The target was a bacterial acyl-CoA-binding protein from Bacteroidota, possibly a single domain of a larger protein. Its site combined two neighboring stretches of helix and loop, one carrying asparagine, methionine and leucine, the other rich in hydrophobic side chains, including two phenylalanines. The binder was a 118-residue nanobody, numbered here sequentially along its chain. All structures and binding effects were computed, and none was measured.

Target sequence: MTIEEQFEIAKQKILTLEEKPGNETMLELYRFNKQAIVGDLNIDPPKMFDFVAAAKYNAWKSVTGMSREEAMSKYINLVETLTENKRKMY

Starting nanobody: QVQLVESGGGLVQAGGSLRLSCAASGSTSSIDIMGWYRQAPGKERELVAAIDLRNGKRYYADSVKGRFTISRDNAKNTVYLQMNSLKPEDTAVYYCAAFVLARLGAYWGQGTQVTVSS

Predicted starting complex, target first:
């Protein structure tokens, strides 16, 4: 199974959890997904005090230079962690 | 999720003061930032003041610096906006907001009207 196939499976897996990502979070999933699909940050900074947009911007900026394959791997690993934590809680 | 309830709005003469309160309830332990935004008729909603609950950093729009003060109740997820030296241009609906950045969550109150007459 290619890393791209694993990445697509992970994206579907996160949608089917129904419980929103726990402590490792939408923001971490966002940054790895954005880096994997688009690459390095390529937008202007958001308006001052749009705090959610600023968090997304800074999270994506923090992974500048991360390769597509590494970003996919980190996304996959995060989804596995979230899925494992759900199983352990029952 | 997070519910926000504002109070303290009303009608006041220019030069007067009001104190707004916003109480958060629900899943409040993960709130990172709380603040106040306002929207006047025909204008976009704009930041008035915010406080980062993680480190106490405060933010103010230039138009309110020196006149408005945001503060928090240390024991509760409640923030206050003390509004002094009010001007007619401060007339707006004031919204409380709470942000849970790790979950990209933004939560809004229903708003409270502040009207400043000359």
């Amino acid at each position: 199974m290619t890393i791209e196939e694993q990445f697509e499976i992970a994206k579907q897996k996160i949608l089917t959890l129904e419980e929103k990502p726990g402590n490792e979070t939408m923001l971490e999933l966002y940054r790895f997904n954005k880096q994997a699909i688009v690459g390095d940050l390529n937008i202007d900074p958001p308006k001052m005090f749009d705090f959610v947009a600023a968090a997304k911007y800074n999270a994506w900026k923090s992974v500048t230079g991360m390769s597509r394959e590494e970003a996919m791997s980190k996304y996959i690993n995060l989804v596995e962690t979230l899925t494992e934590n759900k199983r352990k809680m029952y | 999720q997070v519910q926000l309830v504002e109070s303290g709005g009303g009608l006041v003469q220019a030069g007067g003061s009001l104190r707004l309160s916003c109480a958060a309830s629900g899943s409040t332990s993960s709130i990172d930032i709380m603040g106040w935004y306002r929207q006047a008729p025909g204008k976009e909603r704009e930041l008035v003041a915010a406080i980062d609950l993680r480190n106490g950093k405060r933010y103010y729009a230039d138009s309110v610096k020196g006149r408005f003060t945001i503060s928090r109740d240390n024991a509760k997820n409640t923030v206050y906006l003390q509004m002094n030296s009010l001007k007619p241009e401060d007339t707006a609906v004031y919204y409380c907001a709470a942000f849970v950045l790790a979950r990209l969550g933004a939560y809004w109150g229903q708003g409270t009207q502040v009207t400043v007459s000359s």

In the starting model, the binder's Ile33, Ala50, Tyr59, Phe99 and Leu101 gathered around the target's Phe51, while framework residues Tyr37 and Leu47 held the target's Phe49. CDR3 also reached across to the target's Leu27. This design was the initial reference, meaning the best so far, and each candidate was built from and compared with the reference of the moment. All replacements were in the binder.

The first candidate changed phenylalanine 99 to methionine, at a CDR3 position that rested against the target's Phe51. The prediction was that binding would be severely impaired. No reliable pose emerged, so new contacts could not be read. A flexible chain may be a poor substitute for a rigid ring beside the target's aromatic side chain.

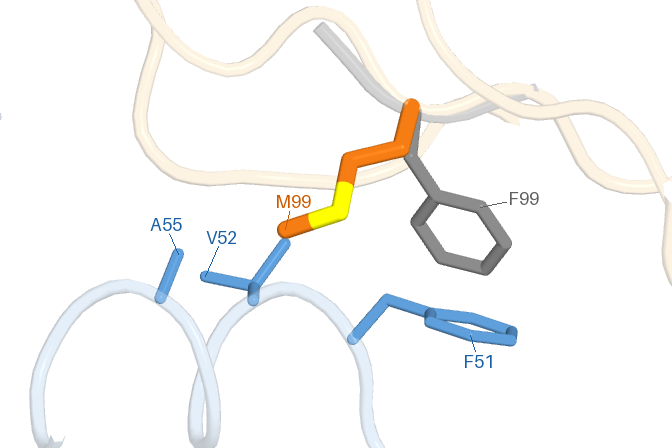
Phenylalanine 99 to methionine, laid onto the earlier pose near Phe51, Val52 and Ala55, with the old side chain gray, the new one orange and target residues blue. These views use one predicted model apiece and draw its polar contacts as dashes; the text goes by what most predictions agree on, which may be fewer bonds.

Next came isoleucine 33 to valine in CDR1, where the original also touched the target's Phe51. When evaluated, this replacement hurt predicted binding, and the complex could not be modelled with confidence. Valine keeps the branching but is a carbon shorter, perhaps too short to fill the space.

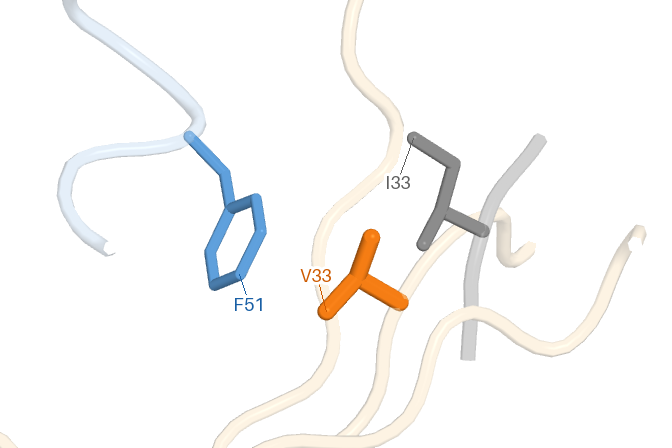
Isoleucine 33 to valine beside the target's Phe51.

Arginine 103 to alanine replaced a CDR3 side chain that only grazed the target's Pro21 and Met26. Checked in silico, it looked like an upgrade. Ala103 lay against the target's Asn23 and formed a backbone-to-backbone hydrogen bond with it. Removing a long, positive, little-used side chain probably let the loop settle closer. This candidate became the reference.

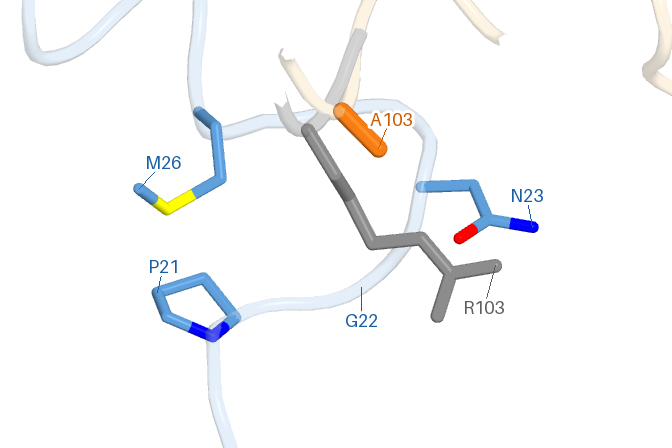
Arginine 103 to alanine, with the target's Pro21, Gly22, Asn23 and Met26.

Three CDR3 replacements then came together: leucine 101 to isoleucine, alanine 102 to serine and glycine 105 to alanine. Leu101 had contacted the target's Phe51 and Ala55. Ala102 had touched its Glu24 and made backbone hydrogen bonds with its Met26 and Leu27, while Gly105 skimmed its Val52. The computed binding call was a gain.

The pose shifted. Ile101 now met the target's Asn23 and Leu27, Ser102 touched its Gly22 and made a backbone hydrogen bond to its Asn23, and Ala105 remained peripheral. The binder's Asp32 gained a hydrogen bond to that same asparagine, and Phe99 reached the target's Asp50. Leu104 traded the target's Leu27 and Val52 for its Tyr30. The new seating may explain the gain, but no single replacement could be credited. All three were carried into the reference.

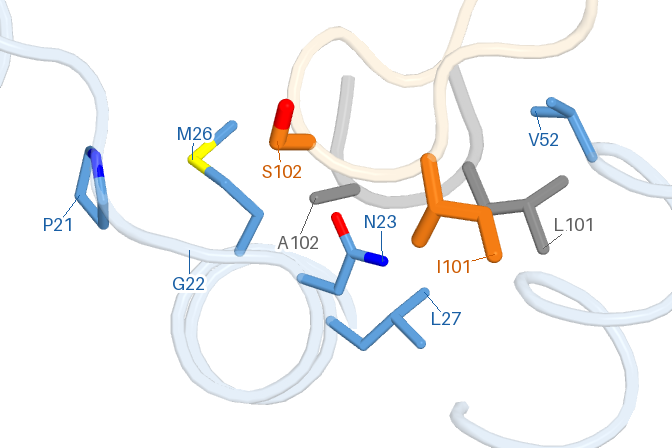
Alanine 102 to serine and leucine 101 to isoleucine, with the old binder laid onto the new pose near the target's Gly22, Asn23, Leu27 and Val52.

The following candidate combined aspartate 32 to serine, isoleucine 33 to valine and phenylalanine 99 to alanine. Asp32 had bonded to the target's Asn23, Ile33 had touched its Phe51, and Phe99 had covered its Asp50, Phe51 and Val52. With these applied, predicted binding was greatly reduced, and no credible pose remained. Shrinking all three probably removed support on both sides of the site, though their shares could not be separated.

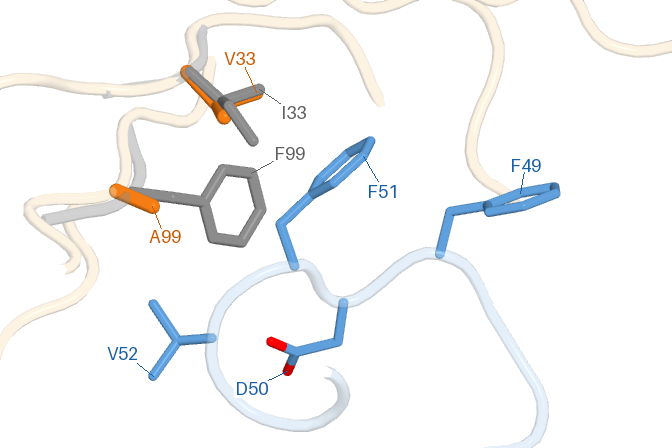
Phenylalanine 99 to alanine and isoleucine 33 to valine, laid onto the earlier pose near the target's Asp50, Phe51 and Val52.

Valine 100 to phenylalanine altered a residue in only glancing contact with the target's Val52. If the binder took this on, the model indicated, engagement would suffer badly. The ring merely brushed the target's Asn23, and the pose moved. Ile101 picked up the target's Phe51 and Ser102 its Glu24 and Leu27, but Asp32 lost its hydrogen bond and Phe99 lost the target's Asp50 and Val52. The extra bulk seemed to displace the loop from a better arrangement.

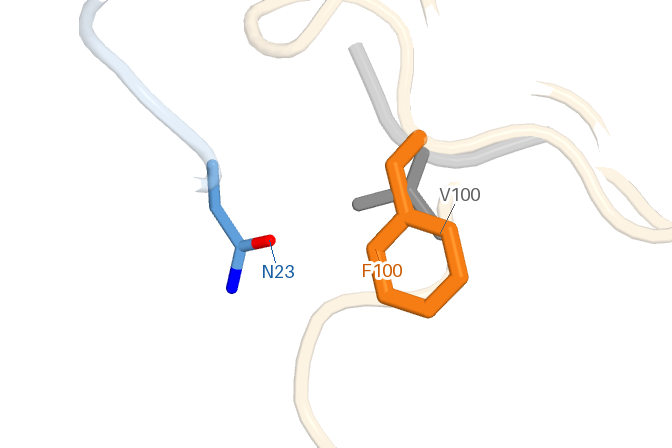
Valine 100 to phenylalanine, with the old binder laid onto the new pose near the target's Asn23.

Isoleucine 33 to methionine returned to the CDR1 contact with the target's Phe51. On evaluation, it weakened modelled binding. Met33 still reached that ring, but the binder's Tyr59 no longer did. Together with the valine result, this suggested that isoleucine's particular shape mattered beyond its hydrophobicity.

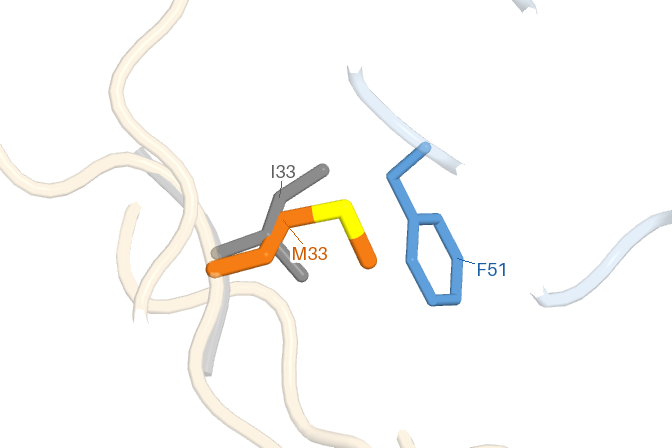
Isoleucine 33 to methionine beside the target's Phe51.

Alanine 103 to aspartate changed a residue that now lay just within reach of the target's Lys20. The computational check pointed to an upgrade. Asp103 formed a salt bridge with the lysine. Charge pairing was the likely reason, consistent with the progression from positive arginine through neutral alanine to negative aspartate. This candidate became the reference.

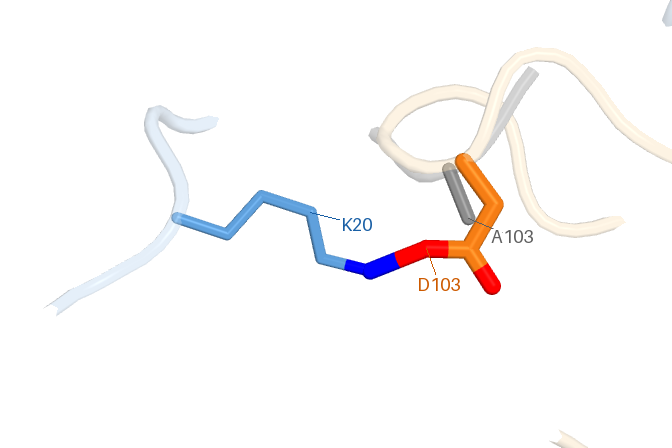
Alanine 103 to aspartate beside the target's Lys20.

Leucine 104 to methionine concerned a side chain nestled against the target's Met26, Tyr30 and Lys56. The predicted call for binding was a loss. Met104 kept the target's Met26 and Lys56 but exchanged its Tyr30 for Leu27. Branched leucine apparently filled this largely nonpolar patch better than an unbranched chain.

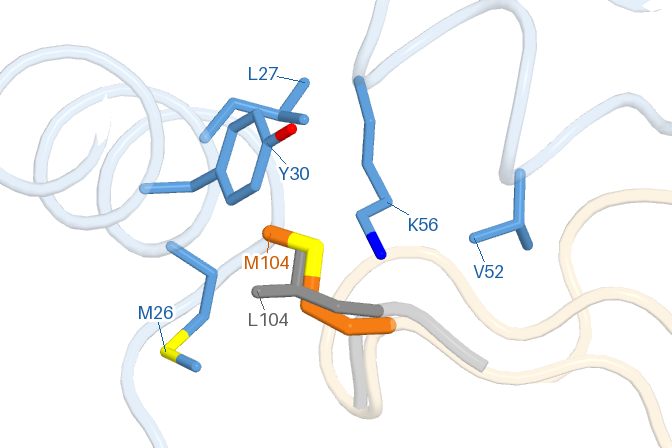
Leucine 104 to methionine among the target's Met26, Leu27, Tyr30 and Lys56.

Another candidate joined alanine 50 to tryptophan, serine 102 to tryptophan and alanine 105 to lysine. Ala50, in CDR2, had touched the target's Phe51. Ser102 had lain against its Lys20 and bonded to its Asn23, and Ala105 had scarcely met its Val52. With these in place, expected binding fell sharply, leaving no dependable pose. Crowding was plausible, since three small residues had become large, but none could be singled out.

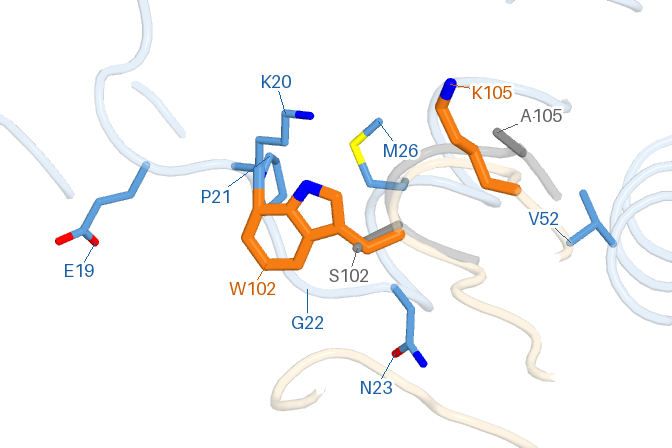
Serine 102 to tryptophan and alanine 105 to lysine, with the target's Lys20, Gly22, Asn23 and Val52.

Isoleucine 33 to aspartate, valine 100 to glutamate and alanine 105 to arginine were tried as a set. The first had pressed on the target's Phe51, and the others sat at the fringe of its Val52. Engagement was forecast to be heavily impaired, and the binder could not be placed with confidence. Charges near this hydrophobic surface may have been costly to strip of water, though no individual effect was isolated.

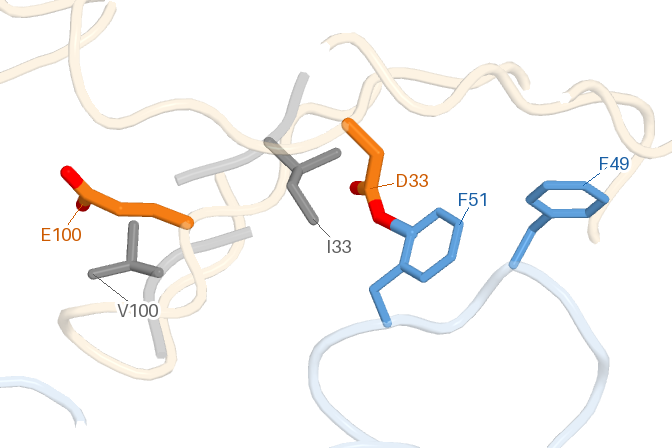
Isoleucine 33 to aspartate and valine 100 to glutamate, with the target's Phe49 and Phe51.

Leucine 104 to arginine revisited the contact with the target's Met26, Tyr30 and Lys56. In the evaluation, it did major harm to predicted binding and gave no trustworthy pose. Arginine lacks leucine's compact shape and would probably bring positive charge close to the target's Lys56.

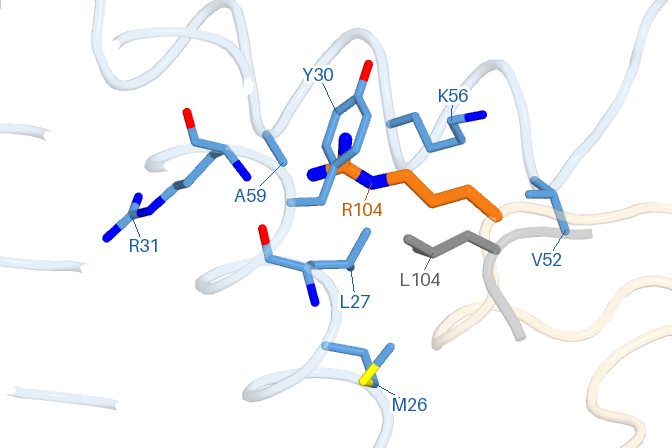
Leucine 104 to arginine, laid onto the earlier pose near the target's Met26, Tyr30 and Lys56.

Aspartate 32 to asparagine, phenylalanine 99 to threonine and leucine 104 to asparagine made up the next candidate. The originals had engaged, respectively, the target's Asn23, its stretch from Asp50 to Val52, and its Met26, Tyr30 and Lys56. In silico, this looked like a steep downgrade, without a convincing pose. Making two hydrophobic contacts polar was a plausible cause, while the effect at position 32 remained unknown.

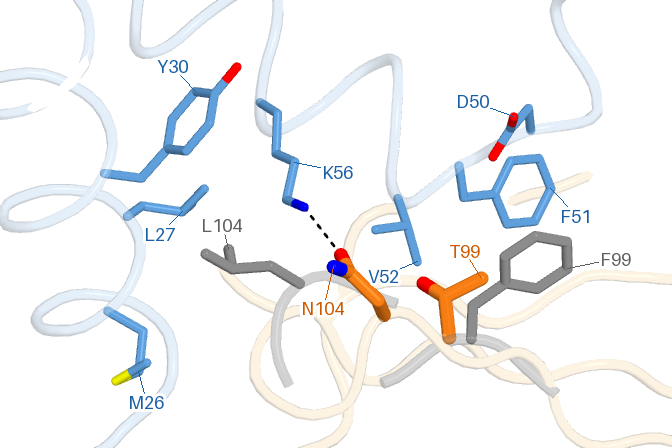
Phenylalanine 99 to threonine and leucine 104 to asparagine, with the target's Met26, Tyr30, Asp50, Phe51, Val52 and Lys56.

Phenylalanine 99 to lysine replaced the ring lying over the target's Asp50, Phe51 and Val52. The modelled binding call was a large loss, and no pose could be trusted. Although lysine might in principle pair with the target's Asp50, this result and the methionine one suggested a need for aromatic packing.

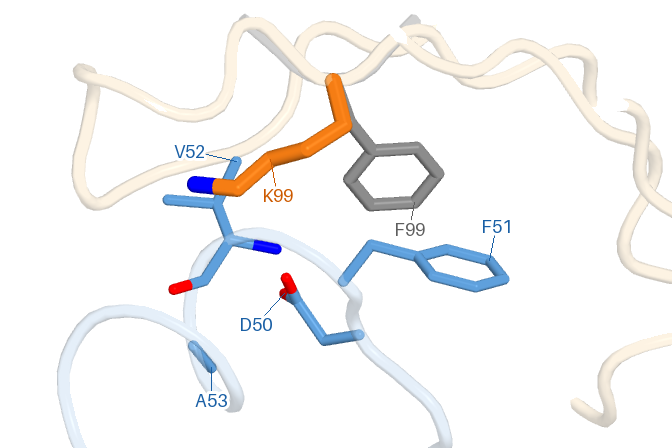
Phenylalanine 99 to lysine, laid onto the earlier pose near the target's Asp50, Phe51 and Val52.

Serine 102 to tyrosine changed the residue that touched the target's Lys20 and made a backbone hydrogen bond to its Asn23. With tyrosine there, computed binding was much reduced and the pose was unresolved. The ring probably lacked room so close to the target's loop.

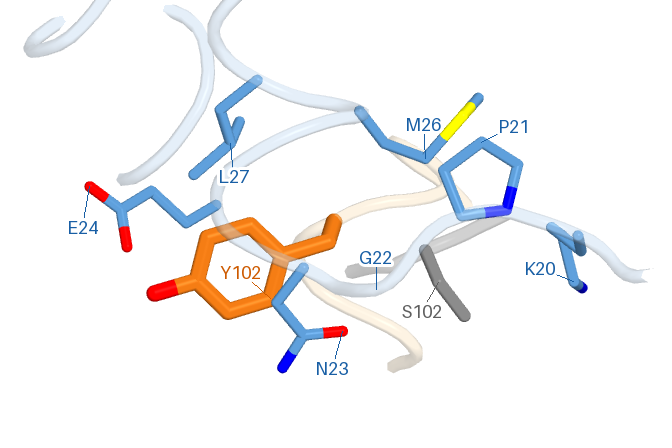
Serine 102 to tyrosine, laid onto the earlier pose along the target's Lys20 to Glu24.

Serine 102 to aspartate altered the same contacts with the target's Lys20 and Asn23. Were the binder to adopt it, engagement was predicted to be strongly impaired. No reliable pose was available to explain why. Despite the nearby lysine, the position may have been too confined for a carboxylate, as only alanine and serine appeared to be tolerated there.

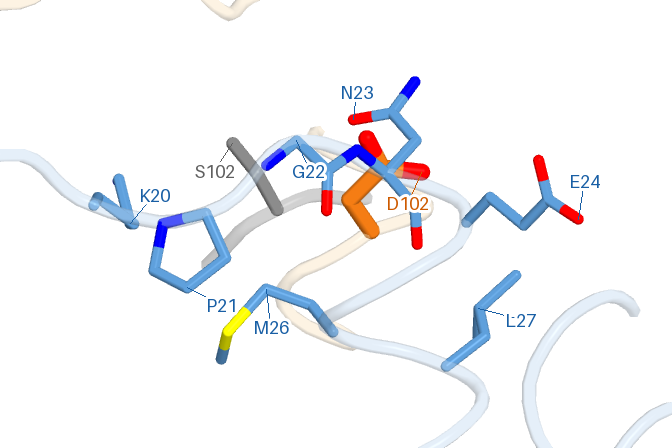
Serine 102 to aspartate, laid onto the earlier pose along the target's Lys20 to Glu24.

The best design overall carried leucine 101 to isoleucine, alanine 102 to serine, arginine 103 to aspartate and glycine 105 to alanine. It was predicted to bind far better than the starting nanobody, with a confidently modelled interface.

Final nanobody: QVQLVESGGGLVQAGGSLRLSCAASGSTSSIDIMGWYRQAPGKERELVAAIDLRNGKRYYADSVKGRFTISRDNAKNTVYLQMNSLKPEDTAVYYCAAFVISDLAAYWGQGTQVTVSS

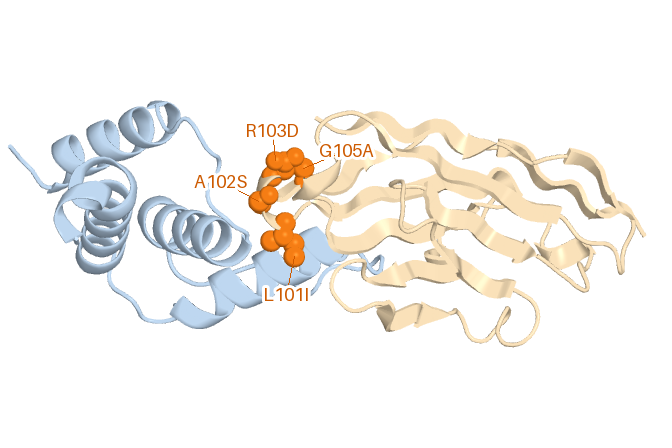
The whole final complex, with the target pale blue, the binder pale orange and side chains that differ from the start as orange spheres.

The predictions favored a closely fitted hydrophobic cradle for the target's Phe51, made of the binder's aromatic Phe99, branched Ile33, small Ala50 and Tyr59. Beside it, the framework's Tyr37, Arg45, Leu47 and Trp108 held the target's Met48 and Phe49, although these were never varied. Leucine was preferred at binder position 104, against the target's Met26, Tyr30 and Lys56. Across the site, the favored arrangement surrounded the target's Asn23 with Asp32, Ile101 and a small, uncharged residue at 102, and placed an acid at 103 opposite the target's Lys20. The predictions argued against bulk at 100 or 102, charge at 99, 102 or 104, and methionine as a stand-in at 33, 99 or 104.